BrnT is the toxin of a bacterial toxin-antitoxin pair, and the target here belongs to that family. The site is a largely hydrophobic patch of beta sheet, bordered by loops and a helix.

Target sequence: MVFEWDPEKAAANLRKHKVSFAEAASVFLDPLALTFLDPDHSDEEDREITIGPSSKRRILFVSHCERGDRIRIISA

The starting design is an 81-residue minibinder: MRIILNLAGIDDKNKKKDKKTAAEELAKELGVEAEDDGDEDSLILYFDELIDVVKFGKDYTFYQVKKGISIDEPFTVEIEN

Predicted complex (target, then binder):
Amino acid sequence: MVFEWDPEKAAANLRKHKVSFAEAASVFLDPLALTFLDPDHSDEEDREITIGPSSKRRILFVSHCERGDRIRIISA
Amino acid sequence: MRIILNLAGIDDKNKKKDKKTAAEELAKELGVEAEDDGDEDSLILYFDELIDVVKFGKDYTFYQVKKGISIDEPFTVEIEN
Repeated sequence: MVFEWDPEKAAANLRKHKVSFAEAASVFLDPLALTFLDPDHSDEEDREITIGPSSKRRILFVSHCERGDRIRIISA
Repeated sequence: MRIILNLAGIDDKNKKKDKKTAAEELAKELGVEAEDDGDEDSLILYFDELIDVVKFGKDYTFYQVKKGISIDEPFTVEIEN
């Protein structure tokens, strides 16, 4: 499982939400994580949301899409 | 298990209120116990299992979109032991 992200978006997310994209990535490794199609995606790429516990014991809502065989993290 | 929906990070008072009301409405519809701890910026939710919290989160996301409520606002979901 390979992750990618825009460094500037990662920095902004950390400042606003106090969530690093590294922590967001940890959600994907949790067996309780649930992935579904973003219901607000009318004119965007196939964007999905994954919800689950993070490595820091909080519930994150991670917005992402697939880029080939990689997962692109957009926000968390 | 006690879950805190913390909305204090949302600047727009109307969006904050809409999100809290939506969570309260959904909790009532699904039979999830909800408690207001006197803080208008938070809602306490009680679940038996962590998987139920994740399932509620999905339903809450869809419910917000159905009601025209933005899902891009900064909020946190905290787990209390």

The binder's second helix lies across target L32, L34, F36, P39 and I51. The following loop reaches target D40, H17 and F61, and the binder's third strand forms a backbone hydrogen bond with target I59. All structures and effects on binding described here are computed predictions, not measurements.

## Round 1

K58V/F62Y/V65F/V77F scores level with the starting design. The new rings at binder positions 65 and 77 extend to target D40 and F61 respectively, and Y62 keeps the partners of the phenylalanine it replaces. The shorter V58 holds target F36 but loses L34. Gains and losses may cancel, and the starting design is retained.

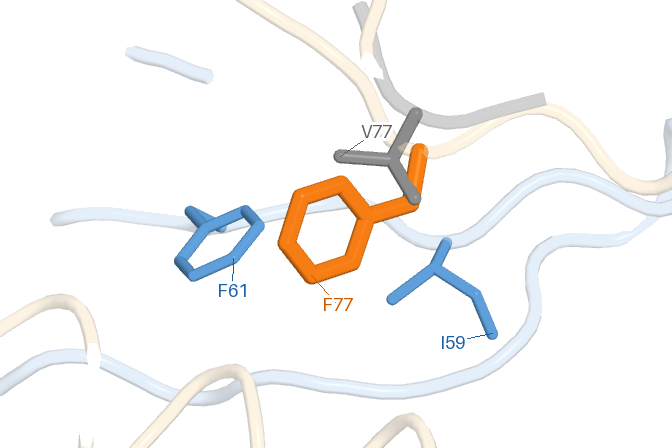
V77F is shown beside target I59 and F61, with the old side chain gray, the new one orange and the target residues blue. The close-ups each come from a single predicted structure, whose polar contacts are dashed; only those that persist from model to model count as bonds in the text.

## Round 2

V54P/K58I/F62G/P74N is predicted to weaken binding greatly. The model cannot place the binder reliably, so there are no new contacts to read. Proline and glycine both tend to destabilize helices, and here they replace residues that cover target L34, I51, F36 and P39. Damage to the binder's second helix is a plausible cause.

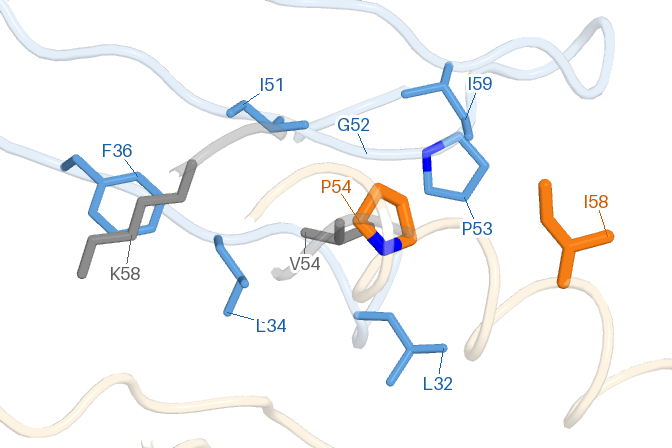
V54P and K58I are shown with target residues including L34, F36 and I51.

## Round 3

K55I/K58V/P74M scores below the starting design. Binder M74 keeps target H17 and adds A76, while position 55 still only grazes target L34. Valine at 58 again gives up target L34, and binder I79 loses target R58. These losses may outweigh the added packing.

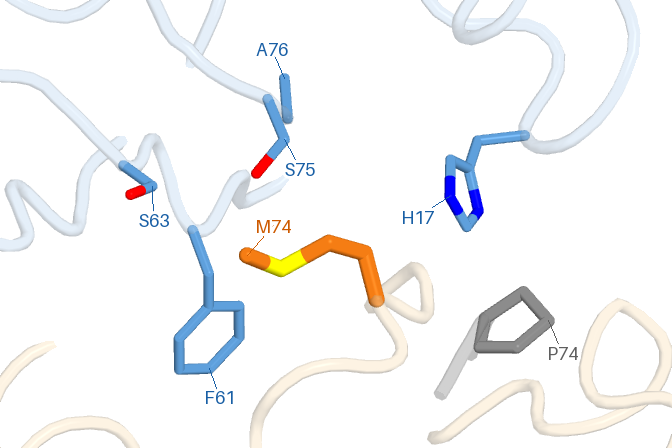
P74M is shown among target residues including H17, F61 and A76.

## Round 4

With K55R/K58F/T61L, the design is far less likely to bind, by the model. No dependable complex emerges. Binder K58 and T61 both rest against target F36 in the starting design, so enlarging them together may crowd the helix off the sheet.

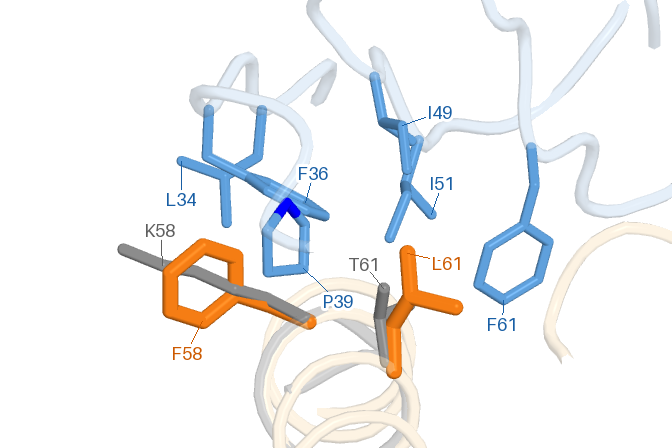
T61L and K58F are laid onto the earlier design's pose, near target L34, F36 and P39.

## Round 5

V54I/G57E/P74R/F75L scores far below the starting design, and its placement is uncertain. Binder G57 sits just at the edge of contact with target I51 and F61, where glutamate would push bulk and charge toward a nonpolar surface. That makes G57E a suspect, although this round cannot separate the changes.

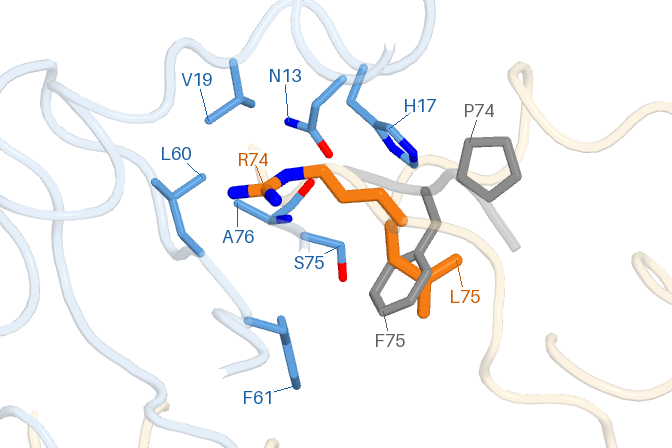
P74R and F75L are overlaid on the earlier pose, with target residues including H17 and F61.

## Round 6

V77I leaves predicted binding essentially unchanged. Isoleucine preserves the backbone hydrogen bond and packing with target I59, and the longer side chain also reaches target F61. That extra contact brings no evident benefit in this setting, and the change is not kept.

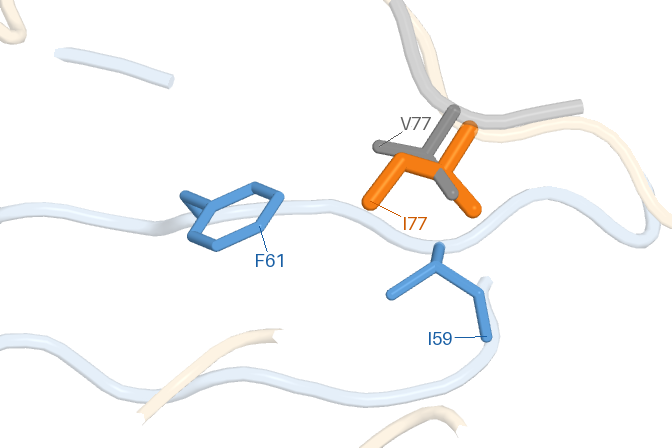
V77I is shown next to target I59 and F61.

## Round 7

K58F is expected to give a much weaker binder. The model finds no convincing arrangement, so this change alone could account for round 4. Lysine can lay its flexible hydrocarbon stem across target L34 and F36 while leaving its charge in water. A rigid ring probably cannot fit the same space.

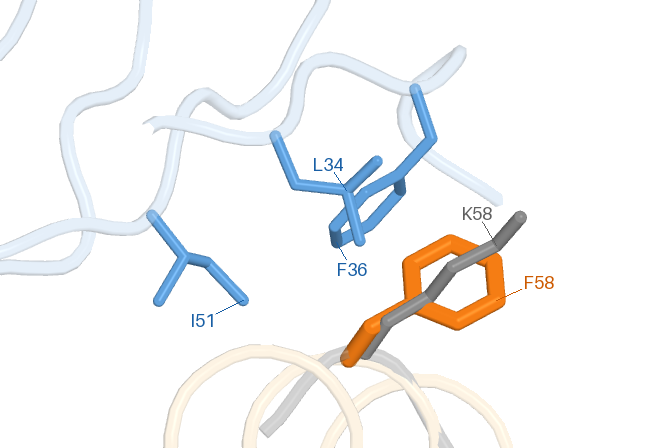
K58F is laid onto the earlier pose beside target L34, F36 and I51.

## Round 8

A8S/T61V/T76S/V77F is predicted to strengthen binding, and all four changes enter the best design so far. T61V swaps a hydroxyl for a methyl, keeping target F36 and P39 and adding target F61. Binder F77 reaches that same ring, while L50 gains target I59 and E78 gains target R58.

Binder S76 only skims the target and S8 has no lasting contact. Better nonpolar packing around target F61 is therefore the likeliest explanation, though no change is tested alone.

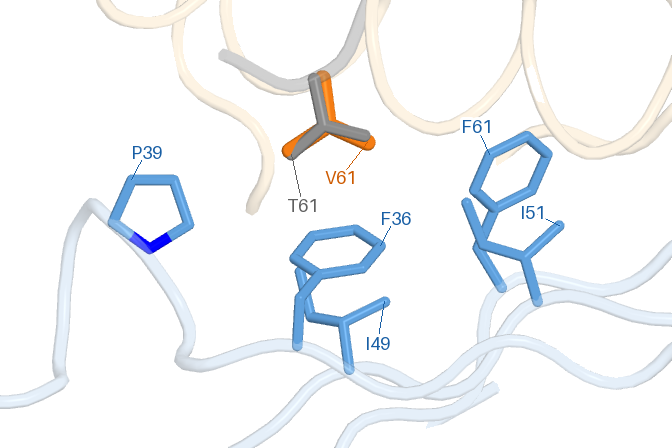
T61V is shown with target F36, P39, I49, I51 and F61.

## Round 9

E73K/P74H/F77M scores below the best design so far. Binder K73 forms a salt bridge with target D38, H74 hydrogen bonds to target H17, and M77 keeps target I59 and F61, while E78 loses target R58. The new polar pairs may not repay the cost of shedding water, or methionine may fill its space less well than the ring.

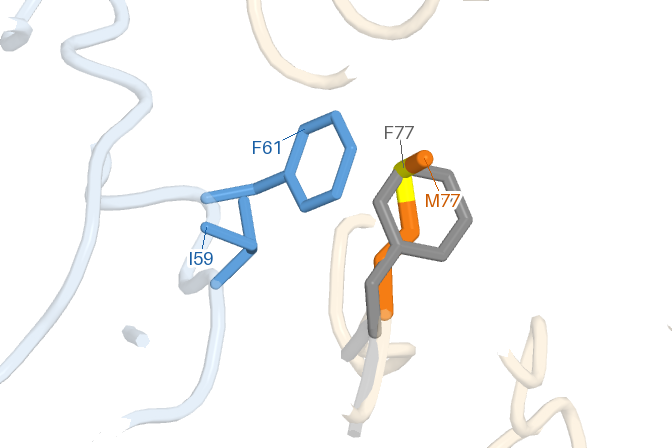
F77M is shown against target I59 and F61.

## Round 10

F75L makes the design more likely to bind, by the model, and is carried forward. Both side chains lie against target F61, so the contacts do not explain the gain, though the smaller leucine may settle more easily. The same change was part of round 5, showing how a poor combination can conceal a useful substitution.

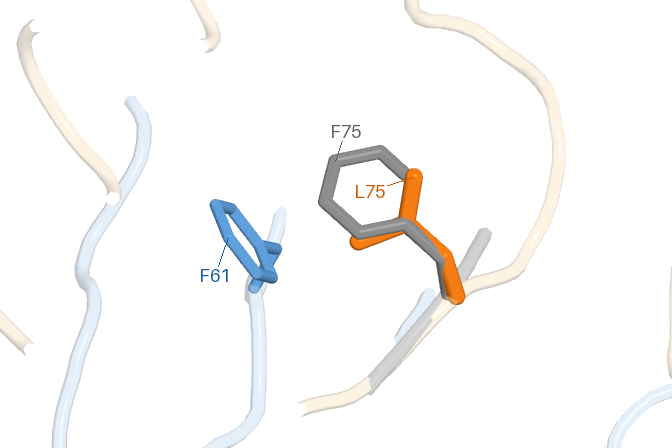
F75L is shown beside target F61.

## Round 11

L50V/K58S/I79P sharply weakens predicted binding and leaves the binder without a well-defined position. Shortening binder L50 and K58 would withdraw packing from target L32, I59, L34 and F36. Proline at 79 also removes a backbone NH and could distort the binder's third strand. Any of these may contribute.

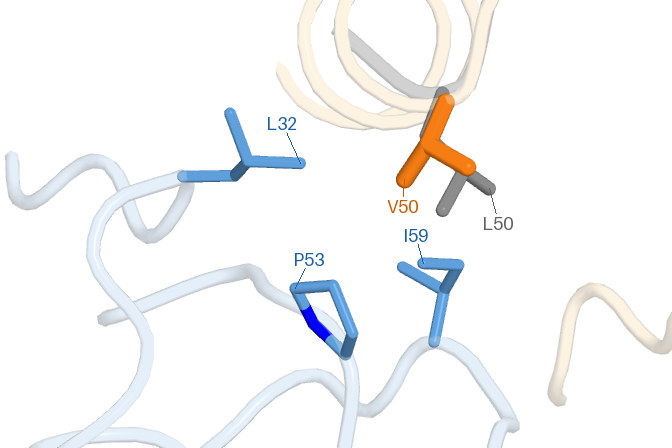
L50V is shown with target L32, P53 and I59.

## Round 12

I71L/P74V/F77Y scores far below the best design so far. Each new residue keeps its predecessor's partners, with L71 adding a backbone hydrogen bond to target D40 and V74 reaching target A76. Binder E78 loses target R58, but the contacts hardly explain so large a drop. One possibility is that the hydroxyl of Y77 is poorly accommodated beside nonpolar target I59 and F61.

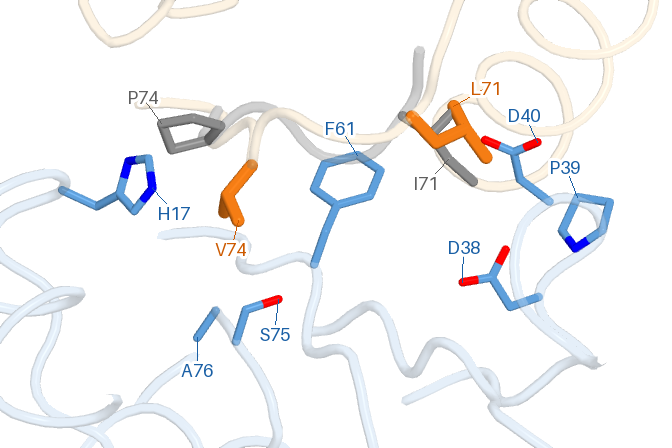
I71L and P74V are shown with target residues including H17, P39, D40 and A76.

## Round 13

V54Y is predicted to weaken binding. Valine touches target L34 and I51, and tyrosine extends this to L32, G52, P53 and I59. However, binder L50 and I51 both lose target L32. The ring appears to win its contacts at the expense of its neighbors on the helix.

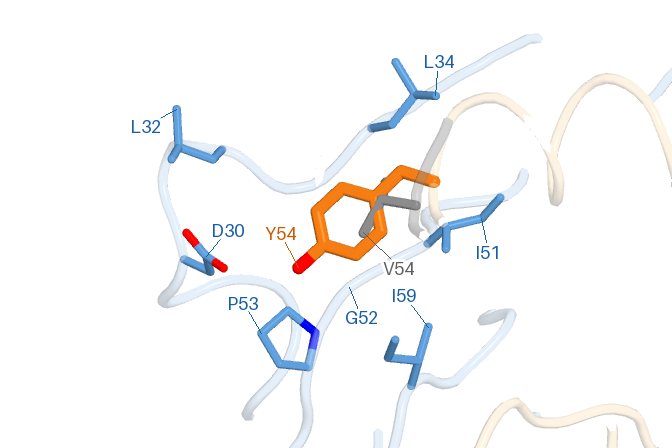
V54Y is shown among target residues including L32, L34, I51 and I59.

## Round 14

G9E/F62V/E78Q/I79L yields a design expected to be a weaker binder. Binder V62 loses target F36 and only brushes P39, and Q78 no longer holds target R58. Binder E9 gains target H17, while L79 stays against target R57. Removing the ring at 62 is a reasonable, though unisolated, explanation.

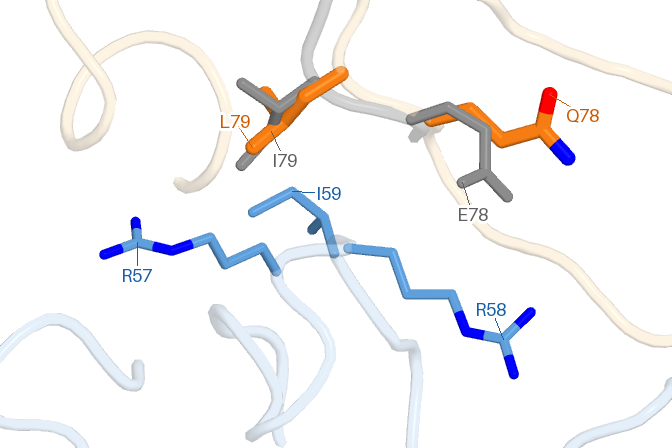
I79L and E78Q are shown along target R57, R58 and I59.

## Round 15

V54M/L75I/E78Y scores above the best design so far and replaces it. Binder M54 reaches the same target residues as tyrosine did, but binder L50 and I51 now keep target L32. This suggests that a flexible, unbranched chain fills the space with less disturbance.

Binder I75 stays on target F61 and Y78 on target R58. Nearby, binder F77 gains target I51, and V53 and I79 gain target I59, with I79 leaving target R57. The credit belongs to the three changes jointly.

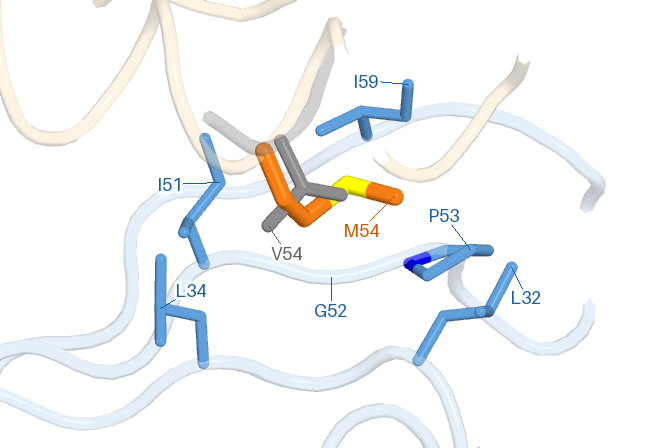
V54M is shown with target L32, L34, I51, G52, P53 and I59.

## Round 16

F77I is predicted to weaken binding severely. Isoleucine keeps the backbone hydrogen bond and touches target I59 and F61, but it falls short of target I51, and binder M54 loses target L32. Isoleucine was as good as valine in round 6. The remodeled interface, however, seems to depend on the longer reach of phenylalanine.

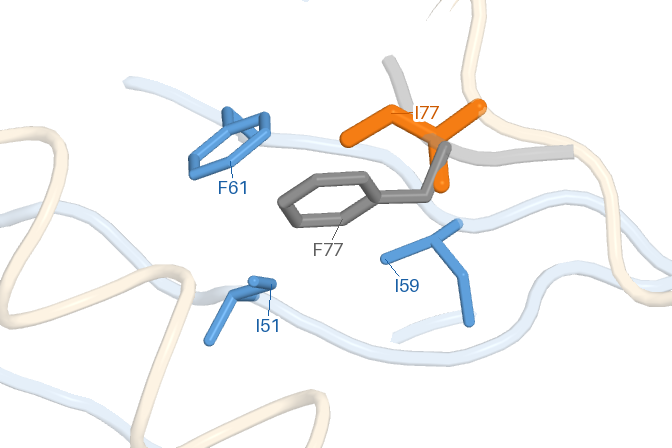
F77I is shown beside target I51, I59 and F61.

## Round 17

By the model, L50S/K58E/Y78M/N81E is much less likely to bind, and no trustworthy bound structure results. Serine at 50 would strip hydrophobic cover from target L32, while glutamate at 58 offers a shorter stem and an opposite charge beside target L34 and F36. Their effects cannot be separated from those at 78 and 81.

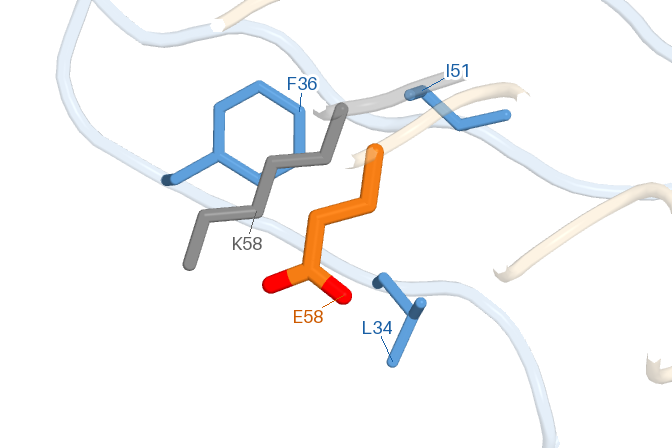
K58E is shown near target L34, F36 and I51.

## Round 18

L50A/K55R/K58S/Y78H scores far below the best design so far, again without a settled binding geometry. As in rounds 11 and 17, binder positions 50 and 58 are shortened together. The pattern suggests that the helix needs their reach toward target L32, L34 and F36, although other changes accompany them each time.

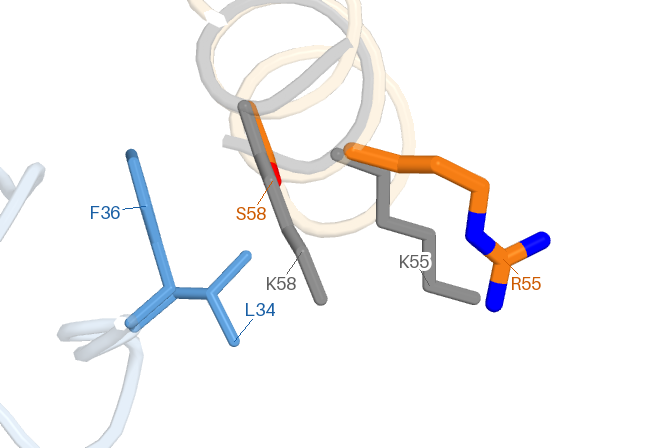
K58S and K55R are overlaid on the earlier pose next to target L34 and F36.

## Round 19

F62W is expected to make a weaker binder and is not kept. Tryptophan meets target F36 and P39 just as phenylalanine does, so the contacts leave the decline unexplained. The larger ring finds no new partner and may simply fit less well.

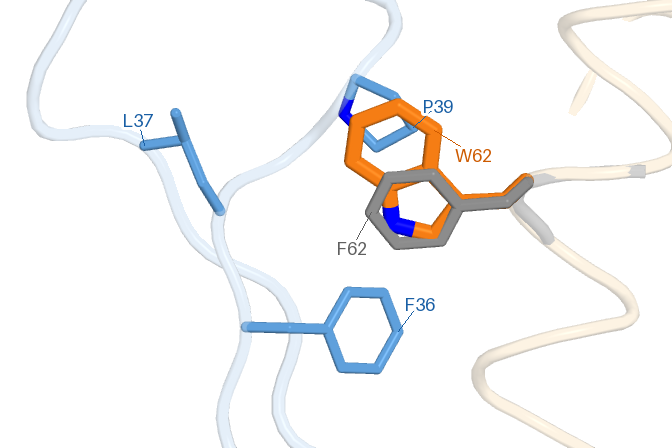
F62W is shown with target F36, L37 and P39.

## The final design

The best design overall is that of round 15, which scores far above the start. It carries A8S/V54M/T61V/F75I/T76S/V77F/E78Y.

Final sequence: MRIILNLSGIDDKNKKKDKKTAAEELAKELGVEAEDDGDEDSLILYFDELIDVMKFGKDYVFYQVKKGISIDEPISFYIEN

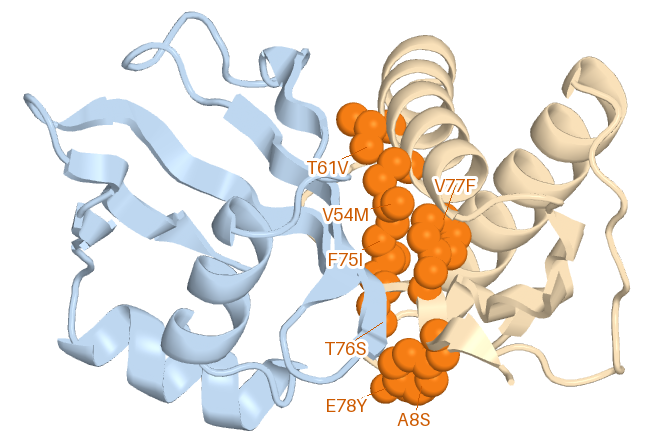
The final complex is shown with the target pale blue, the binder pale orange and the side chains that differ from the start as orange spheres.

## What the target wants from a binder

The predictions favor a closely fitted hydrophobic surface built from a helix and a paired strand. On the binder's helix, L50 and I51 cover target L32, and a flexible methionine at 54 spreads across the sheet. Lysine at 58 spans target L34 and F36. A small nonpolar valine at 61 and a phenylalanine at 62 meet target F36 and P39.

In the binder's loop, an aliphatic residue at 75 is favored against target F61, and no design that replaces P74 comes out ahead. On the strand, position 77 supplies the backbone hydrogen bond to target I59, and in the final setting it calls for a phenylalanine reaching target I51, I59 and F61. Binder Y78 and I79 continue the packing along target R58 and I59.

The isolated changes argue against tyrosine at 54, phenylalanine at 58, tryptophan at 62 and shrinking F77 to isoleucine. The combined changes suggest, less firmly, avoiding new prolines or glycines in the contacting helix and strand, a charge at 57, and shortening 50 and 58 together. Added contacts, even salt bridges, do not by themselves improve predicted binding. The favored side chains fill the available space while leaving their neighbors' packing largely intact.